# Mutations in a minibinder against a Bifidobacterium SLH domain-containing protein

The target was an SLH domain-containing protein from Bifidobacterium.

Target sequence: MTSVYRQDMAAFLRRLAVKADVADAASWKPSVSDWNRFKDVDRDTPHAEDILWLAHAGISEGWKEKDGKSTFRGMSPVVRQDMAAFLKRLADKAGKSGGVTAKSFKDVTSKTPHASEIGWLAGAGISTGYADGTFRGMVPVYRQDMAAFLHRLDGRLS

Starting binder sequence: MKYSLDEILEFVKKYLVEELDVTAEEVEKAVSENYEDLQQILRDNGHGVDELLNEKEAKLMFGVFVIFLEKKLGFYSP

Co-folded model of the target and the binder:
């Protein structure tokens, strides 16, 4: 199984945003200042413009490091709890996140990062969790699972 | 080569001290206070707490533990 890297997630989310006519996803191009946004993103970085758009759109902001500069960490895994936040933010920007009764999980509490987005994601039918009633927010998202989540989100945004 | 949970965590702690505005003491405290959660994260990822992980598995768990501990240290940003 191959996990999804953050740089791949950026490309997937932007492609879906373009299809759903979300914000300026189809036409946006980075400025000179946008190319200085992350010290680990340059024109040779896979999906570099999609990464910069994701930050521009407020869907993912990356990390501020000890030296005060930001990184995107494009080769880091995407964990399920962070995926929930990204997908919910895209649905919010599309104006399509409403009308969902949140679903609970036995391993998700108010202390769980992105607990409300996790509940939304499950209630929207995009990710149903595990058979034992857990969400397992700190498990990496694998490519086959991400494809299924994006397909279901696409159905909502259409 | 194979890696235990504690060996992976040694790499994680070194990384966090190098990259975040935190002390080694703060990172050690975060690991000790959340050790049961770190073990459960390993189990959720399909590994036994005493299982030795190969290099590919260890690199993935390194990234996962960094994400978890950054949140506990106040630096979490997805």
């Amino acid at each position: 199984m191959t996990s999804v890297y953050r740089q791949d997630m950026a490309a997937f989310l932007r492609r879906l945003a373009v299809k759903a006519d979300v914000a300026d996803a189809a036409s946006w191009k980075p400025s000179v200042s946008d190319w200085n946004r992350f010290k680990d993103v340059d024109r040779d970085t896979p999906h570099a413009e999609d990464i910069l758009w994701l930050a521009h759109a407020g869907i993912s902001e990356g990390w501020k490091e000890k030296d005060g500069k930001s990184t995107f960490r494009g080769m880091s895994p995407v964990v399920r709890q962070d995926m929930a936040a990204f997908l919910k933010r895209l649905a919010d920007k599309a104006g399509k996140s409403g009308g969902v009764t949140a679903k609970s999980f036995k391993d998700v509490t108010s202390k769980t990062p992105h607990a409300s987005e996790i509940g939304w994601l499950a209630g929207a039918g995009i990710s149903t969790g595990y058979a034992d009633g857990t969400f397992r927010g700190m498990v990496p998202v694998y490519r086959q699972d991400m494809a299924a989540f994006l397909h279901r989100l696409d159905g909502r945004l259409s | 080569m194979k890696y235990s949970l504690d060996e992976i965590l040694e790499f994680v702690k070194k990384y966090l001290v190098e990259e975040l505005d935190v002390t080694a003491e703060e990172v050690e405290k975060a690991v000790s206070e959340n050790y049961e959660d770190l073990q459960q994260i390993l189990r959720d990822n399909g590994h036994g707490v005493d299982e030795l992980l190969n290099e590919k598995e260890a690199k993935l768990m390194f990234g996962v533990f960094v994400i978890f501990l950054e949140k506990k240290l106040g630096f979490y940003s997805p």

All structures and effects on binding described here were predicted by computation, not measured in a laboratory.

## Round 1: E18D

E18D shortened an acidic side chain in binder helix 1 that only grazed target K66. Predicted binding by the variant resembled that of the starting sequence, which remained the working design. D18 also grazed K66, and the loss of a backbone hydrogen bond from binder L20 to K66 apparently mattered little.

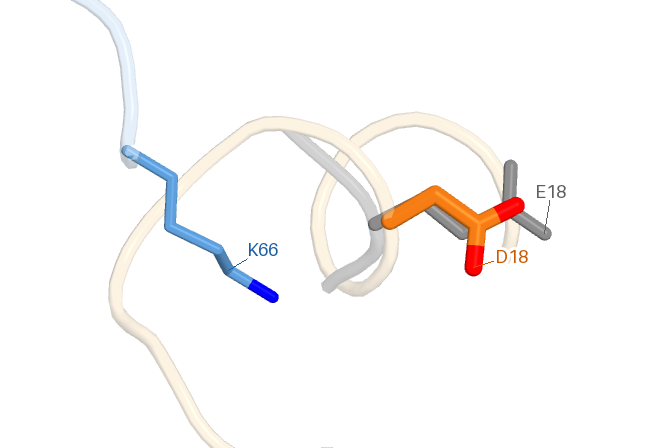
E18D beside target K66, with the old side chain gray, the new one orange and the target residue blue. The close-ups each come from a single predicted structure, whose polar contacts are dashed; some don't hold up in repeat predictions, and the text doesn't count them.

## Round 2: E57Q

Binder E57, in helix 3, had no lasting contact with the target. Introducing E57Q produced essentially no shift in predicted binding, and it was not kept. Glutamine likewise found no partner, suggesting that this charge contributed little.

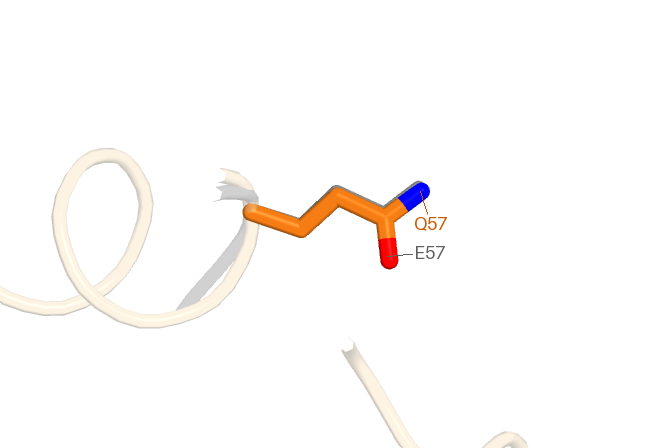
E57Q, with no target residue near enough to be shown.

## Round 3: Y15D

Y15D replaced a helix 1 tyrosine that lightly brushed target R73. The mutation boosted predicted affinity and entered the working design. D15 made no persistent target contact, but the binder's tail shifted: Y76 left target H114, packed against W63 and hydrogen-bonded to R6, while binder S77 paired backbones with target G62. The benefit may therefore have been indirect.

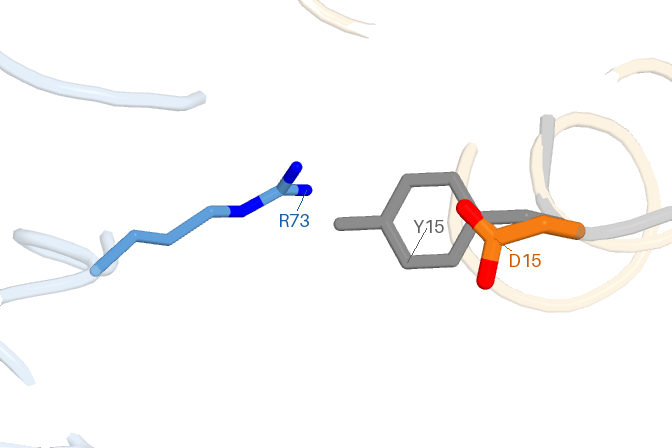
Y15D, shown with target R73.

## Round 4: V64A

V64A trimmed a helix 3 valine that rested against target M138 and P140. Our calculations indicated that it strongly disfavored complex formation, so valine stayed. Alanine scarcely reached M138, binder L60 lost contact with P140, and binder N45 lost its hydrogen bond to the M138 backbone. Valine's branched side chain probably supported this whole nonpolar patch.

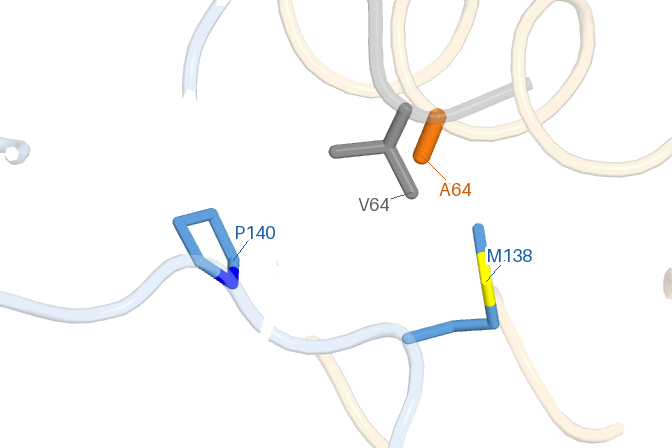
V64A beside target M138 and P140.

## Round 5: D21H

Binder D21, in a loop, made only glancing contact with target K66. Following D21H, predicted binding was reduced, and the mutation was dropped. H21 formed a backbone hydrogen bond to K66, but binder V17 lost its own. Binder K71 also lost a salt bridge to target D82, and binder Y76 its hydrogen bond to target R6. These losses plausibly outweighed the gain.

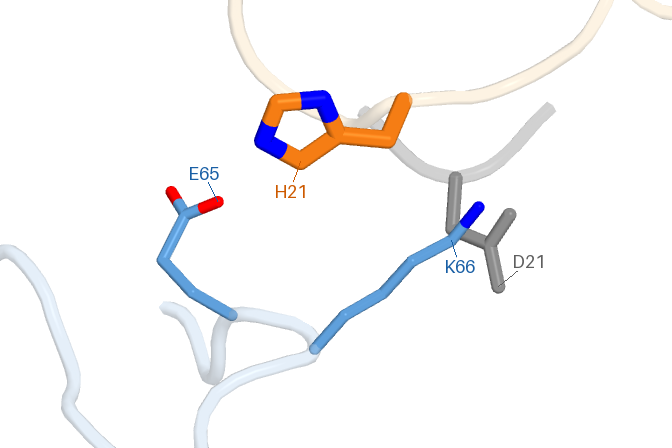
D21H, shown with target E65 and K66.

## Round 6: E70M

Binder E70, in helix 3, packed against and hydrogen-bonded to target W63 and formed a salt bridge with R73. Computed binding by the E70M variant resembled that of the working design, which stood unchanged. Methionine lay against both W63 and R73, so nonpolar packing may have offset the lost polar interactions.

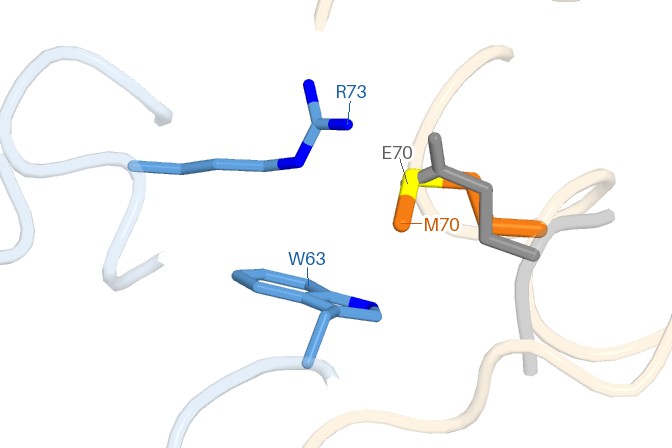
E70M beside target W63 and R73.

## Round 7: Y76F

Y76, in the binder's tail, hydrogen-bonded to target R6 and D82 and packed against W63 and D82. Introducing Y76F brought a decline in predicted binding, and tyrosine was retained. Phenylalanine merely skimmed target G62 and W63. Since the two residues differ only by a hydroxyl, its hydrogen bonds probably held the ring in place.

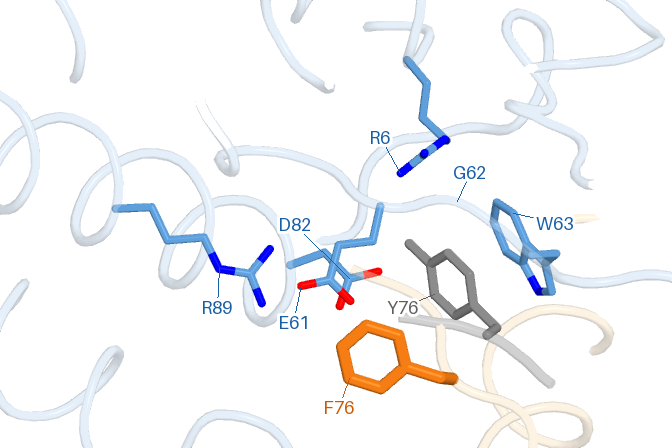
Y76F among target R6, G62, W63 and D82.

## Round 8: V66Y

V66Y enlarged a helix 3 residue that had marginal contact with target R73. The mutation severely compromised predicted affinity and was discarded. Y66 still only grazed R73, but binder Y76 moved from target R6 and W63 back to H114, and binder S77 traded its backbone pairing with target G62 for a different hydrogen bond. The bulky ring may have disturbed the tail indirectly.

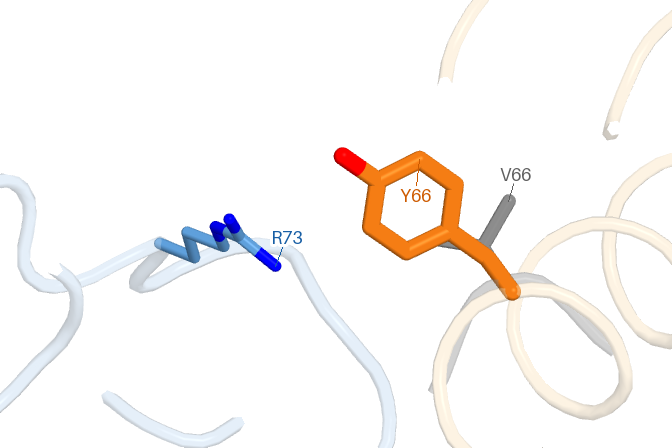
V66Y, shown with target R73.

## Round 9: E19K

E19K reversed a helix 1 charge near target E65, at a residue whose backbone hydrogen-bonded to that of target K66. Our calculations indicated that it favored complex formation, and it joined Y15D in the working design. K19 preserved the backbone bond. A flexible, positive side chain probably suited the vicinity of E65 better than a repelling acid, although no salt bridge appeared.

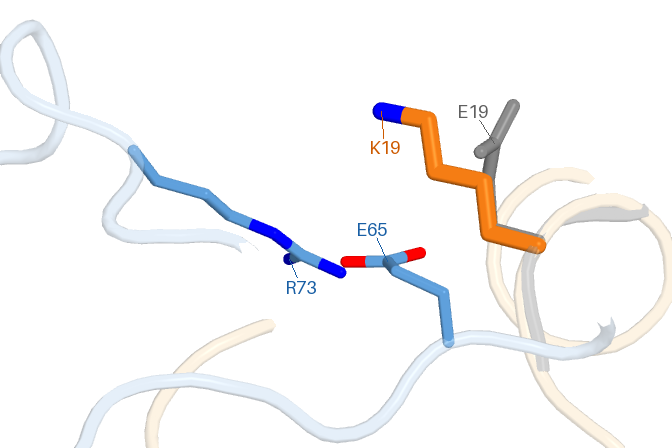
E19K beside target E65 and R73.

## Round 10: I67K

Binder I67, in helix 3, nestled against target P77, V79 and M138. Following I67K, predicted binding was sharply reduced, so isoleucine stayed. Lysine still packed against V79 and M138 and formed a salt bridge with target D82, but contacts lost elsewhere included that of binder F68 with M138. The ion pair probably could not repay the cost of placing a charge in a hydrophobic patch.

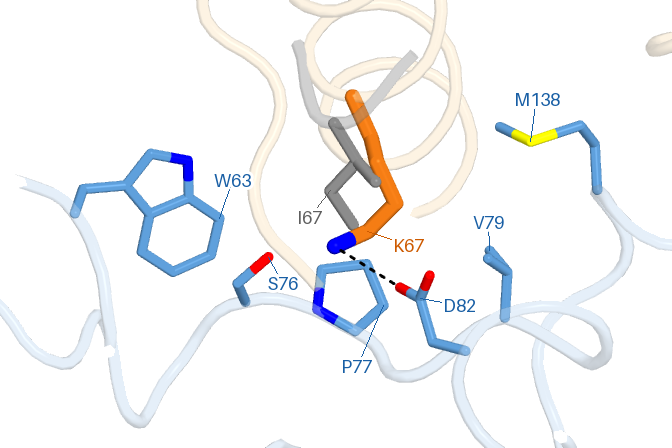
I67K among target P77, V79, D82 and M138.

## Round 11: D44Y

Binder D44, in helix 2, lay against target R136 and near the like charge of D107. Predicted binding by the D44Y variant trailed far behind that of the working design, and it was set aside. Tyrosine still packed against R136, but binder N45 lost its hydrogen bond to target M138, and binder I67 its packing against target P77. The ring may have displaced neighboring parts of the interface.

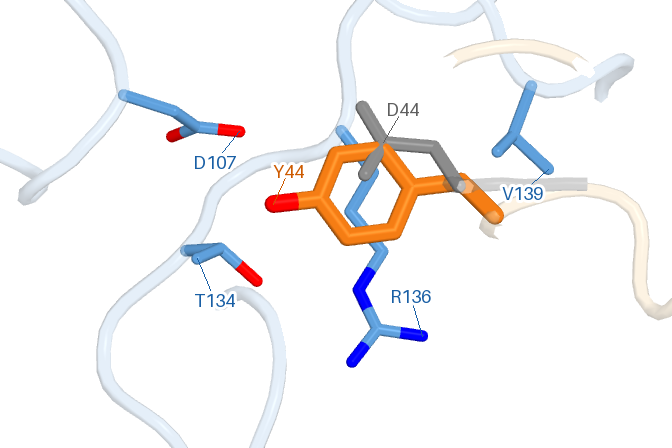
D44Y among target D107, T134, R136 and V139.

## Round 12: K19Y

Binder K19 paired its backbone with that of target K66. Introducing K19Y gave a steep decline in predicted binding, and lysine was kept. The pairing survived, and binder E18 even gained a backbone hydrogen bond to K66, so the contacts did not explain the result. Merely avoiding an acid here seemed insufficient.

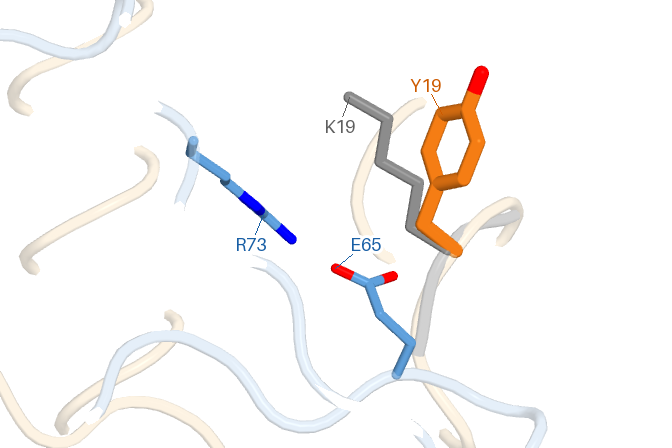
K19Y beside target E65 and R73.

## Round 13: D44A

D44A removed the binder carboxylate beside target R136 and D107. The mutation greatly compromised modelled affinity and was rejected. Alanine hardly reached R136 or V139, and more distant contacts lapsed, including the hydrogen bond from binder K71 to target H114. With both larger and smaller neutral residues disfavored, aspartate's fit and charge beside R136 probably outweighed any repulsion from D107.

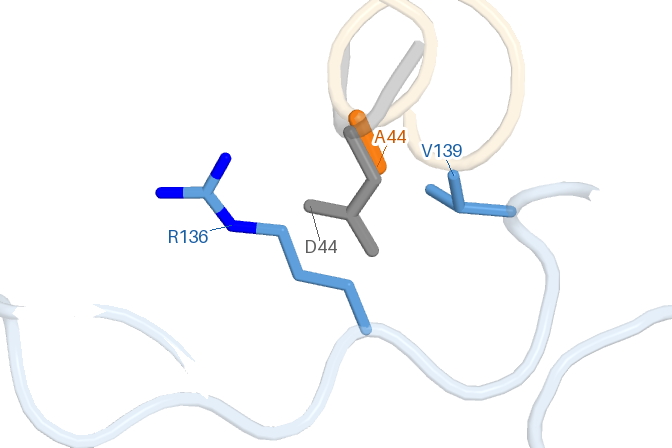
D44A, shown with target R136 and V139.

## Round 14: E70S

E70S shortened the helix 3 residue that engaged target W63 and formed a salt bridge with R73. Our calculations indicated that it strongly favored complex formation, and it was added to the working design. Serine gave up the salt bridge but kept the hydrogen bond and packing with W63, which binder I67 now also touched. Because methionine had brought no gain, the likely advantage was a small polar side chain that allowed a closer fit.

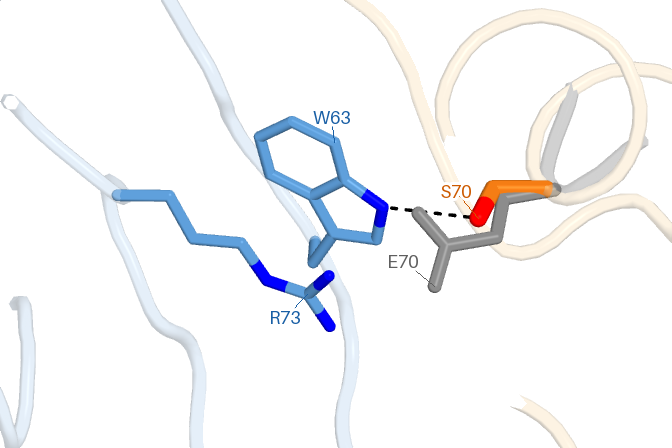
E70S beside target W63 and R73.

## Round 15: L20D

Binder L20, in a loop, loosely bordered target W63, K64, E65, K66 and R73. Following L20D, predicted binding was essentially unaltered, and leucine remained. Aspartate formed a salt bridge with R73 but also sat near E65, so attraction and repulsion may have cancelled.

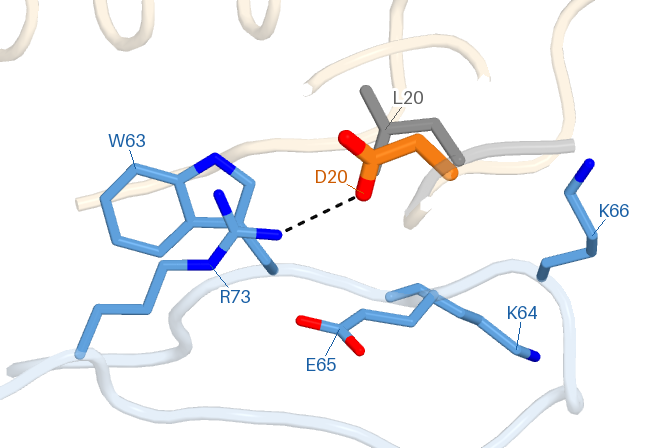
L20D among target W63, K64, E65, K66 and R73.

## Round 16: K71R

Binder K71, in helix 3, packed against target P113 and H114 and hydrogen-bonded to the latter. Predicted binding by the K71R variant roughly matched that of the working design, and it was not adopted. Arginine kept the P113 contact and the hydrogen bond and added a salt bridge to target D82. This was perhaps offset as binder S70 lost its packing against target W63, and binder Y76 its bond to target R6.

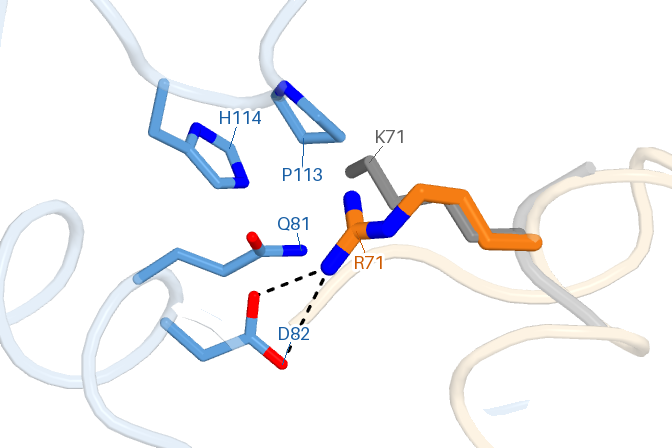
K71R among target Q81, D82, P113 and H114.

## Round 17: S77K

S77, in the binder's tail, rested against target E61 and paired backbones with G62. Introducing S77K caused no appreciable shift in predicted binding, so serine stayed. Lysine preserved both interactions, suggesting that the backbone mattered more here than the side chain.

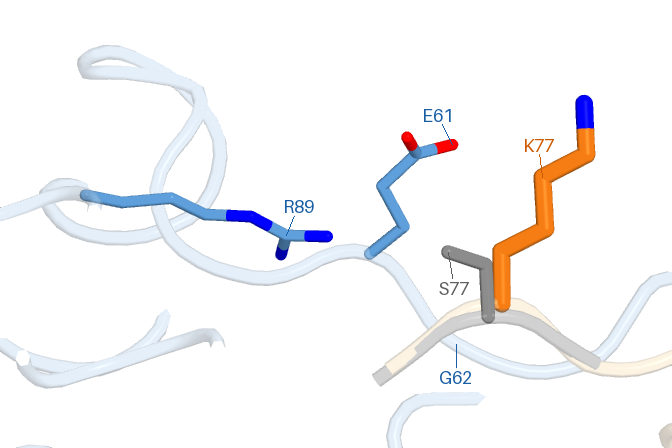
S77K beside target E61, G62 and R89.

## The final design: Y15D/E19K/E70S

The best design of the series carried Y15D/E19K/E70S. Its predicted binding far surpassed that of the starting sequence, and its interface was modelled with confidence.

Final binder sequence: MKYSLDEILEFVKKDLVEKLDVTAEEVEKAVSENYEDLQQILRDNGHGVDELLNEKEAKLMFGVFVIFLSKKLGFYSP

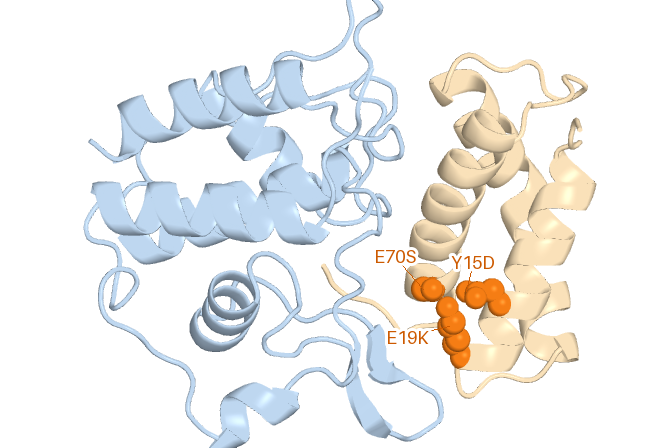
The final complex, with the target pale blue, the binder pale orange and the Y15D/E19K/E70S side chains as orange spheres.

## What this target wants from a binder

The predictions favored a hydrophobic core in which binder I41, L60, V64, I67 and F68 covered target P77, V79, M138 and P140. Beside it, they preferred aspartate at binder position 44, against target R136, with binder N45 hydrogen-bonding to the M138 backbone.

Around this core, they favored a small hydroxyl side chain at binder position 70 for target W63, tyrosine at 76 for target R6 and D82, lysine at 19 near target E65, and aspartate over tyrosine at 15. Either lysine or arginine at 71 served target P113 and H114, while backbone hydrogen bonds secured helix 1 and the tail.

The changes to avoid, according to the predictions, were shrinking binder V64, charging I67, removing the Y76 hydroxyl, and placing alanine at 44, histidine at 21 or tyrosine at 19, 44 or 66. Salt bridges alone were a poor guide: those added at positions 20, 67 and 71 brought no predicted gain, whereas the most favorable mutation gave one up.